# Tuning an antibody Fv against a Thomasclavelia DNA-packaging protein

The target is a DNA-packaging protein from Thomasclavelia, or possibly one domain of it. The site spans several helices and their adjoining loops, with hydrophobic side chains among mostly acidic charges. All structures and outcomes here are model predictions, untested by experiment.

Target sequence: MDQKNKSFYLEKIKILLDIDDTDIYDSKIEILLSGAINTLKKAGIPEIEKDSELATNYAICLALETSKLMDMDFNSDILQRLYITSVVTLRTEFTDEK

Starting Fv: VH: EVQLVESGGGLVKPGGSLKLSCTASGFTFSKYWMSWVRQTPEKRLEWVAFISKDGSEKYYPDTVKGRFTISRDNAENTLYLQMSSLKSEDTAIYYCARLFDRVIKYWGLGTTLTVSS VL: DIQMTQSPSSLSASLGGRVTITCKASQDVYFELAWYQHKPGKGPRLLIHYAALLRPGIPSRFSGSGSGRDYSFSISNLEPEDVATYYCLQDYDLWSFGAGTKLELK

Predicted starting complex, target first:
């Protein structure tokens, strides 16, 4: 993932996890982002460009996966519901159809 | 505690000029995009300007483009709005707003501009 | 430009009651929809962002939902401090505010 996409998703992850008021987690999120991306790839969700219509769905998925890797209680029931909807949307878009 | 305090509002005649200021405290000012948003007498909210963290990018709606200039001084933790060629429809309460990923989590208290003969 | 149609323009409701406000966008805004509370003499207050995520410290009697173009905001168990004007904001493509909904108590 290039630097412009990393910066875009870092900001979205921070606001989704309500940690945008601080930068103390930024380095940890950047390190863990590759793990979150790989988890989603194994689930059939490729990297999504920042200017895609699917970027918000992907950001929601990255936020939840990153929060799991941070071993912190950033999750909410509402974020988990948005995650489920987003995973379904993204898998439908990238299902191989002939 | 995040605080945004606007000042410099007042009564101005049509065609006049005025500069608004917003002093920021309780956060690292240079790490956030900032905005001016106004509330008209009809209670509508309208964005007026956006400015990037370092001040290099500035955006305006057509209604104010060419008449208003947003600027910032990161050393003084201050946001500015220079307004010229003022019209009666510019009458509003002007709010300073702190942005993160286009989300406004913090607004100031507002400063009132009245454009009247 | 994305147009936001907010309904109704005003509401009158009883203490302890429930109200619902809607915003319809002229195109998909992909959950990038926020709800603000505004009282005279104060700056607007963010209640909800990403259509449904309550900001920490906001009471759970406030809720939001929706997707695509259609978004809803509800207040249950109305209290006197809920008297305000409420606005939606889409931030997917620049900003567009709804026209506002003035909530009053009966």
């Amino acid at each position: 993932m290039d630097q412009k996409n990393k910066s875009f998703y870092l900001e979205k992850i921070k606001i989704l996890l309500d940690i945008d008021d601080t930068d103390i987690y930024d380095s940890k999120i950047e390190i863990l982002l590759s793990g979150a991306i790989n988890t989603l790839k194994k689930a059939g969700i490729p990297e999504i460009e920042k200017d895609s219509e699917l970027a918000t769905n992907y950001a929601i998925c990255l936020a939840l996966e990153t929060s799991k890797l941070m071993d912190m209680d950033f999750n909410s029931d509402i974020l988990q519901r948005l995650y489920i909807t987003s995973v379904v949307t993204l898998r439908t878009e990238f299902t191989d159809e002939k | 505690e995040v605080q945004l305090v606007e000042s410099g509002g007042g009564l101005v005649k049509p065609g006049g000029s005025l500069k608004l200021s917003c002093t920021a405290s309780g956060f690292t000012f240079s790490k956030y995009w900032m905005s001016w948003v106004r509330q008209t007498p009809e209670k509508r909210l309208e964005w007026v300007a956006f400015i990037s963290k370092d001040g290099s990018e500035k955006y305006y709606p057509d209604t104010v483009k060419g008449r208003f200039t947003i600027s910032r001084d990161n050393a003084e933790n201050t946001l500015y709005l220079q307004m010229s060629s003022l019209k009666s429809e510019d009458t509003a309460i002007y709010y300073c707003a702190r942005l993160f990923d286009r989300v406004i989590k913090y607004w100031g208290l507002g400063t009132t501009l009245t454009v009247s003969s | 430009d994305i147009q936001m149609t907010q309904s109704p323009s005003s509401l009158s409701a009883s203490l302890g009651g429930r109200v619902t406000i809607t915003c319809k966008a002229s195109q998909d805004v992909y959950f990038e929809l926020a709800w603000y509370q505004h009282k005279p003499g104060k700056g607007p207050r963010l209640l909800i962002h990403y259509a449904a995520l309550l900001r920490p410290g906001i009471p759970s009697r406030f809720s939001g939902s929706g997707s695509g173009r259609d978004y809803s905001f509800s207040i249950s168990n109305l209290e006197p401090e809920d008297v305000a004007t409420y606005y939606c904001l889409q931030d997917y493509d620049l900003w567009s505010f709804g026209a506002g909904t003035k909530l009053e108590l009966k």

H: and L: mark the binder's heavy and light chains, and unprefixed residues belong to the target. Numbering is sequential along each chain, not a standard antibody scheme. Each trial modifies the incumbent, the best design so far, and is compared with it.

## 1. H:V103I

H:V103, in CDR-H3, packs against I15. My read on H:V103I is a predicted loss in affinity, so valine stays. The variant has no reliable docked arrangement, so I can only suspect that there is little room for an extra carbon.

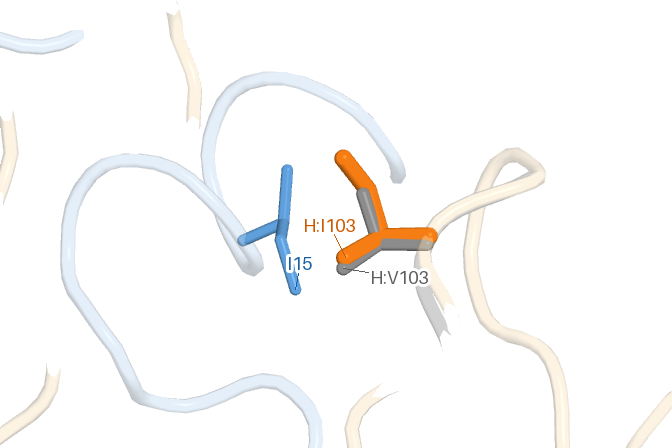
H:V103I beside I15, with the old side chain gray, the new one orange and target residues blue. Each close-up shows one of several predicted models, with close polar atoms joined by dashes; the discussion ignores those that don't recur across predictions.

## 2. L:Y92K

L:Y92, in CDR-L3, only grazes E53. The L:Y92K variant is predicted to associate more readily and becomes the incumbent. Lysine just brushes S52, E53 and T56, so packing explains little; a positive charge near E53 may be what helps.

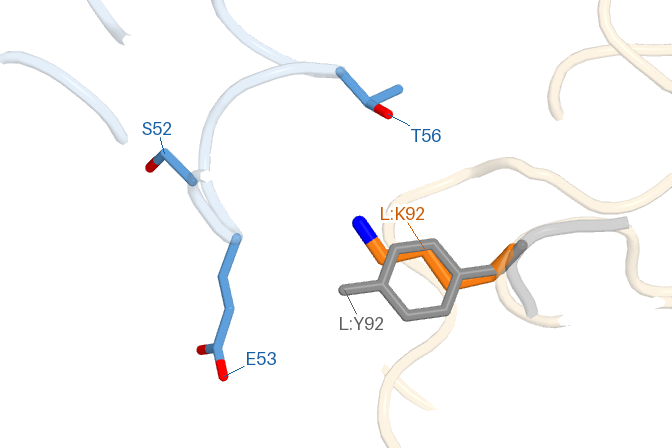
L:Y92K with S52, E53 and T56.

## 3. H:D101S + L:Y50F

H:D101, in CDR-H3, forms a salt bridge with K12 but lies near the like-charged E11. L:Y50, in CDR-L2, hydrogen-bonds to K12 and packs on I15, L16 and T56. Together the changes tighten the modelled hold, and both carry forward.

Serine rests against E11, while phenylalanine keeps the ring's packing and lies against K12. H:K105 loses contact with I15. Relief of repulsion from E11 may outweigh the lost bonds to K12, but I cannot separate the two changes.

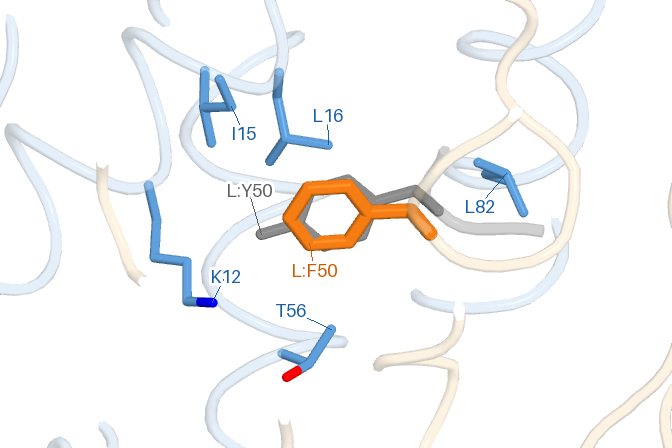
L:Y50F with K12, I15, L16, T56 and L82.

## 4. H:S101D + H:V103W

H:S101 touches E11, and H:V103 touches I15. I read this pair as a large predicted loss, and the incumbent stands. No dependable complex emerges. Aspartate docked in the starting design, so I suspect the tryptophan, given that even isoleucine fared poorly there.

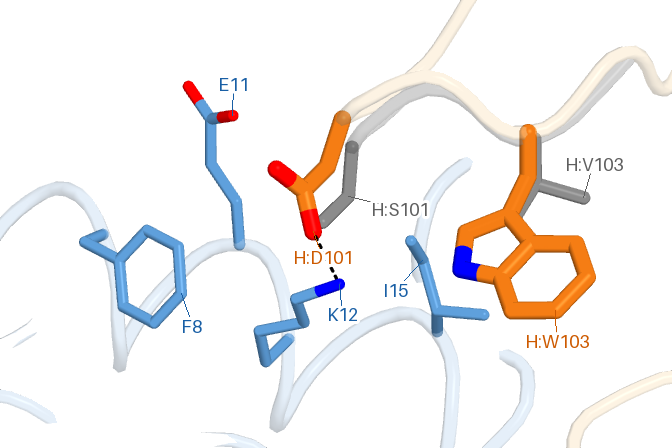
H:S101D + H:V103W with F8, E11, K12 and I15.

## 5. L:L53G

L:L53, in CDR-L2, sits against L16, I78 and L79. The glycine variant is predicted to bind less readily and is dropped. It scarcely reaches I78 and L82, presumably leaving this hydrophobic patch poorly covered.

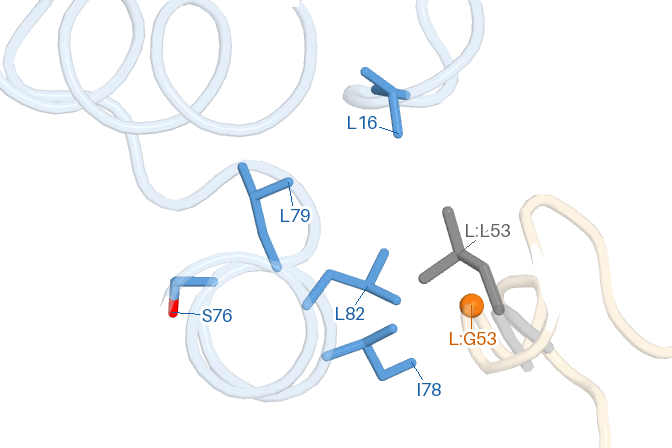
L:L53G with L16, I78, L79 and L82.

## 6. H:Y32F + L:L53M

H:Y32, in CDR-H1, hydrogen-bonds to the D20 backbone, while L:L53 covers L16, I78 and L79. The pair leaves the computed grip much looser, and neither is kept. Phenylalanine lacks the hydroxyl and only skims D20; methionine retains I78 and L79 but trades L16 for L82. Either could be costly.

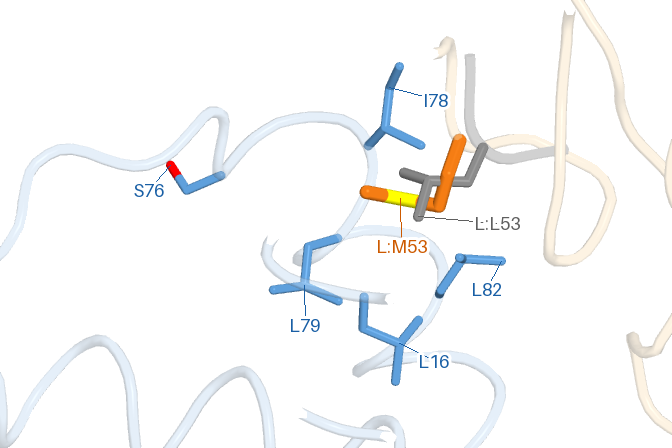
L:L53M with L16, I78, L79 and L82.

## 7. H:S101Y + L:F50Y

H:S101 contacts E11, and L:F50 contacts K12, I15, L16 and T56. My reading is a predicted drop in affinity, so both revert.

L:Y50 regains its hydrogen bond to K12, and H:Y101 packs on F8, E11 and I15. However, the salt bridges from H:K53 to E11 and H:K105 to D21 disappear. The added bulk may shift the heavy chain, though neither change is isolated.

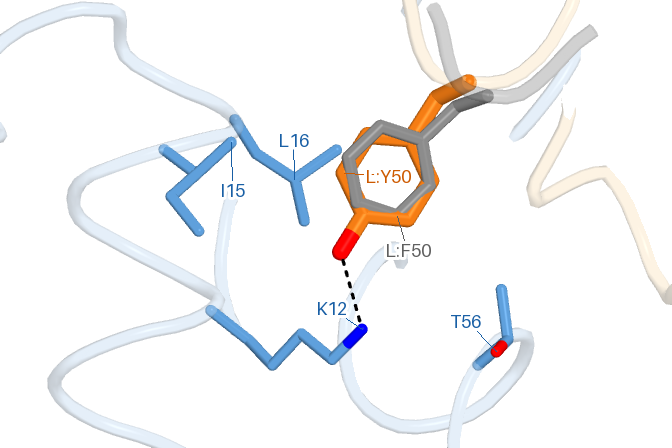
L:F50Y with K12, I15, L16 and T56.

## 8. H:S101I + H:R102V

H:S101 lies against E11, and its CDR-H3 neighbour H:R102 sits near the like-charged K12. The variant is predicted to associate far less readily and is set aside.

Isoleucine packs on E11, K12 and I15, valine makes no lasting contact, and H:K105 again loses D21. The pair may distort the loop, or the arginine's charge may be useful against this acidic target despite K12.

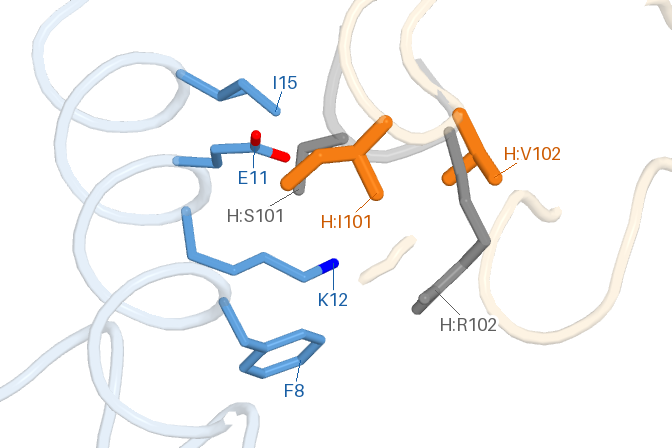
H:S101I + H:R102V with F8, E11, K12 and I15.

## 9. L:F50D

L:F50 nestles among K12, I15, L16 and T56. Aspartate leaves the predicted hold far weaker, so phenylalanine remains. A salt bridge to K12 forms, but the ring's packing is gone. Burying hydrophobic surface seems worth more here than pairing a charge.

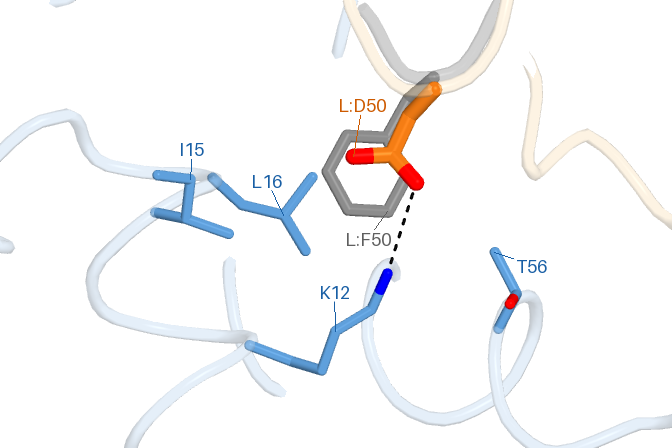
L:F50D with K12, I15, L16 and T56.

## 10. H:R98K

H:R98, at the base of CDR-H3, forms salt bridges with D20 and D21. I read H:R98K as a large loss in predicted affinity, and arginine stays. Lysine reaches only D21. Arginine's broad guanidinium can probably span both carboxylates where a single amine cannot.

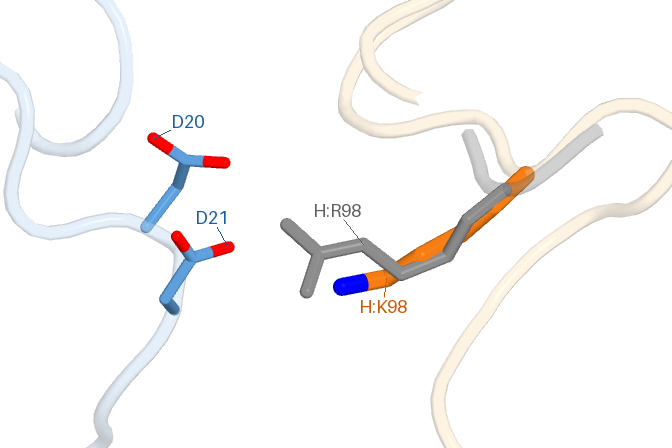
H:R98K with D20 and D21.

## 11. H:L99V + L:P56K

H:L99, in CDR-H3, has no persistent target contact; L:P56, in CDR-L2, packs on D18. This variant is predicted to bind more readily and takes over as incumbent.

Lysine keeps the packing and adds a backbone hydrogen bond to D18, with no salt bridge seen. Valine still makes no steady contact, but H:S101 gains a backbone hydrogen bond to K12. Freeing the backbone from proline or resettling CDR-H3 could each contribute.

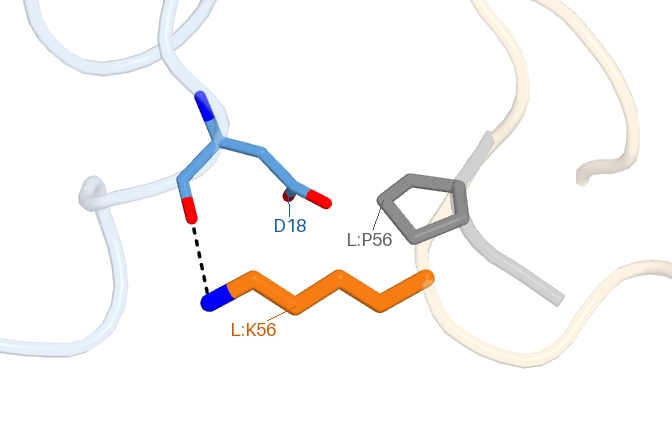
L:P56K with D18.

## 12. H:Y32W

H:Y32 hydrogen-bonds to the D20 backbone. Tryptophan loosens the modelled hold and is not kept. It packs on D21 instead, and H:R98 loses its bridge to D20. H:K105 regains I15, but H:R102 approaches K12. Tyrosine probably supplies both a well-placed hydroxyl and room for H:R98.

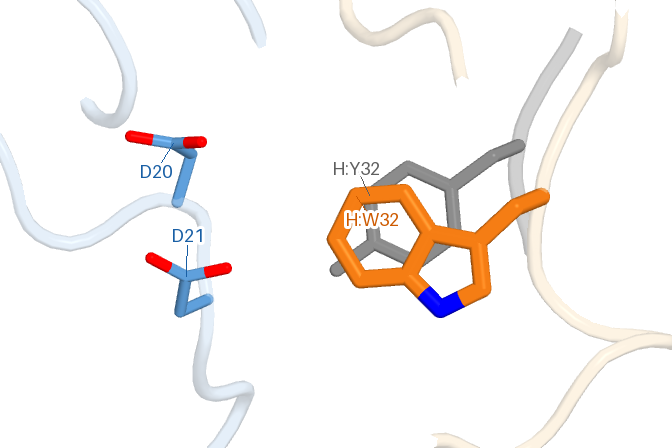
H:Y32W with D20 and D21.

## 13. L:E32D

L:E32, in CDR-L1, forms a salt bridge with K12 and both hydrogen-bonds to and packs on T56. My read is a predicted gain in affinity, making this the new incumbent.

Aspartate gives up K12 but keeps T56, while L:Y30 gains packing on L54 and L:K92 on E53. The shorter side chain may let the light chain settle closer to that loop.

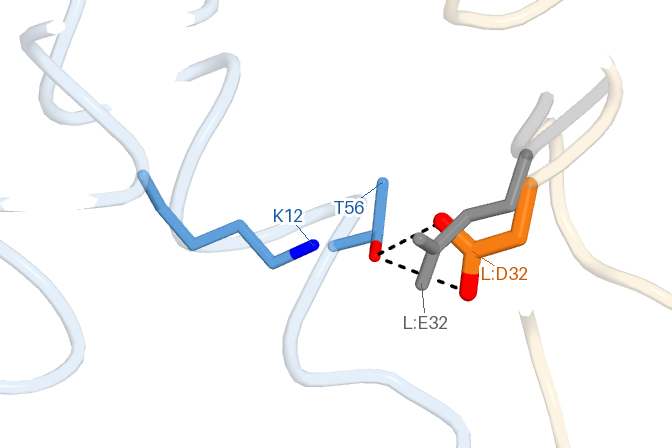
L:E32D with K12 and T56.

## 14. H:F100Q

H:F100, in CDR-H3, packs against E11, K14, I15 and D20. The glutamine variant is predicted to associate much less readily, and the incumbent holds. It yields no trustworthy binding geometry, which suggests that the ring anchors the loop in a way a flexible polar side chain cannot.

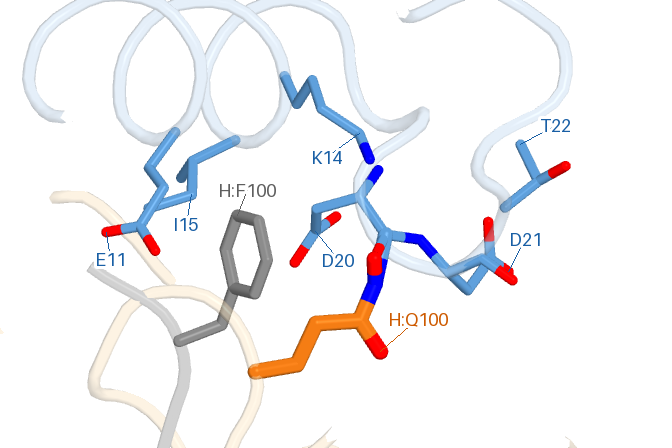
H:F100Q with E11, K14, I15, D20 and D21.

## 15. H:S101D + L:Y30H

H:S101 packs on E11 and K12, with a backbone hydrogen bond to K12. L:Y30, in CDR-L1, hydrogen-bonds to E53 and packs on E53 and L54. The pair weakens the predicted grip, and neither is retained.

Aspartate bridges to K12 and touches I15, but loses the backbone bond and puts a negative charge beside E11. Histidine keeps E53 and loses L54. Both are plausible costs.

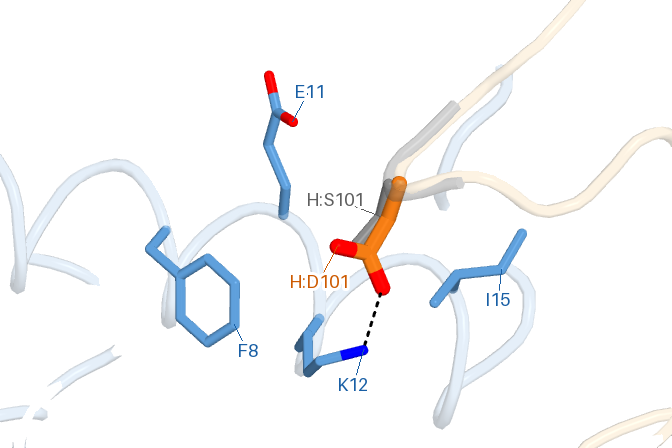
H:S101D with F8, E11, K12 and I15.

## The resulting design

The best design comes from trial 13 and carries H:L99V + H:D101S + L:E32D + L:Y50F + L:P56K + L:Y92K. It is predicted to bind far better than the start, with a confidently modelled interface.

Final Fv: VH: EVQLVESGGGLVKPGGSLKLSCTASGFTFSKYWMSWVRQTPEKRLEWVAFISKDGSEKYYPDTVKGRFTISRDNAENTLYLQMSSLKSEDTAIYYCARVFSRVIKYWGLGTTLTVSS VL: DIQMTQSPSSLSASLGGRVTITCKASQDVYFDLAWYQHKPGKGPRLLIHFAALLRKGIPSRFSGSGSGRDYSFSISNLEPEDVATYYCLQDKDLWSFGAGTKLELK

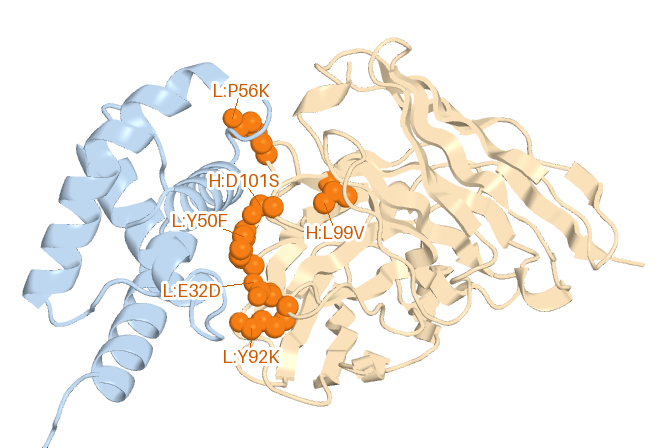
The final complex, with the target pale blue, the binder pale orange and side chains differing from the start as orange spheres.

## What this target wants

The predictions favor well-fitted hydrophobic cover over I15, L16, I78 and L79: aromatic rings at H:100 and L:50, a compact valine at H:103 and leucine at L:53.

Around that core, they favor positive charge and hydrogen-bond donors facing the acidic loops. H:R98 spans D20 and D21, supported by H:K105, while H:Y32 bonds to the D20 backbone. L:K92 and L:Y30 meet E53, and a short aspartate at L:32 holds T56. Lysine at L:56 and serine at H:101 also appear suitable, though each arrived with a second change.

The predictions argue against enlarging H:103, replacing the core rings with polar groups, or assuming lysine can stand in for H:R98. Bulk or negative charge at H:101 looks unpromising, on the evidence of paired changes only. Above all, a salt bridge to K12 appears dispensable and not worth the sacrifice of hydrophobic packing.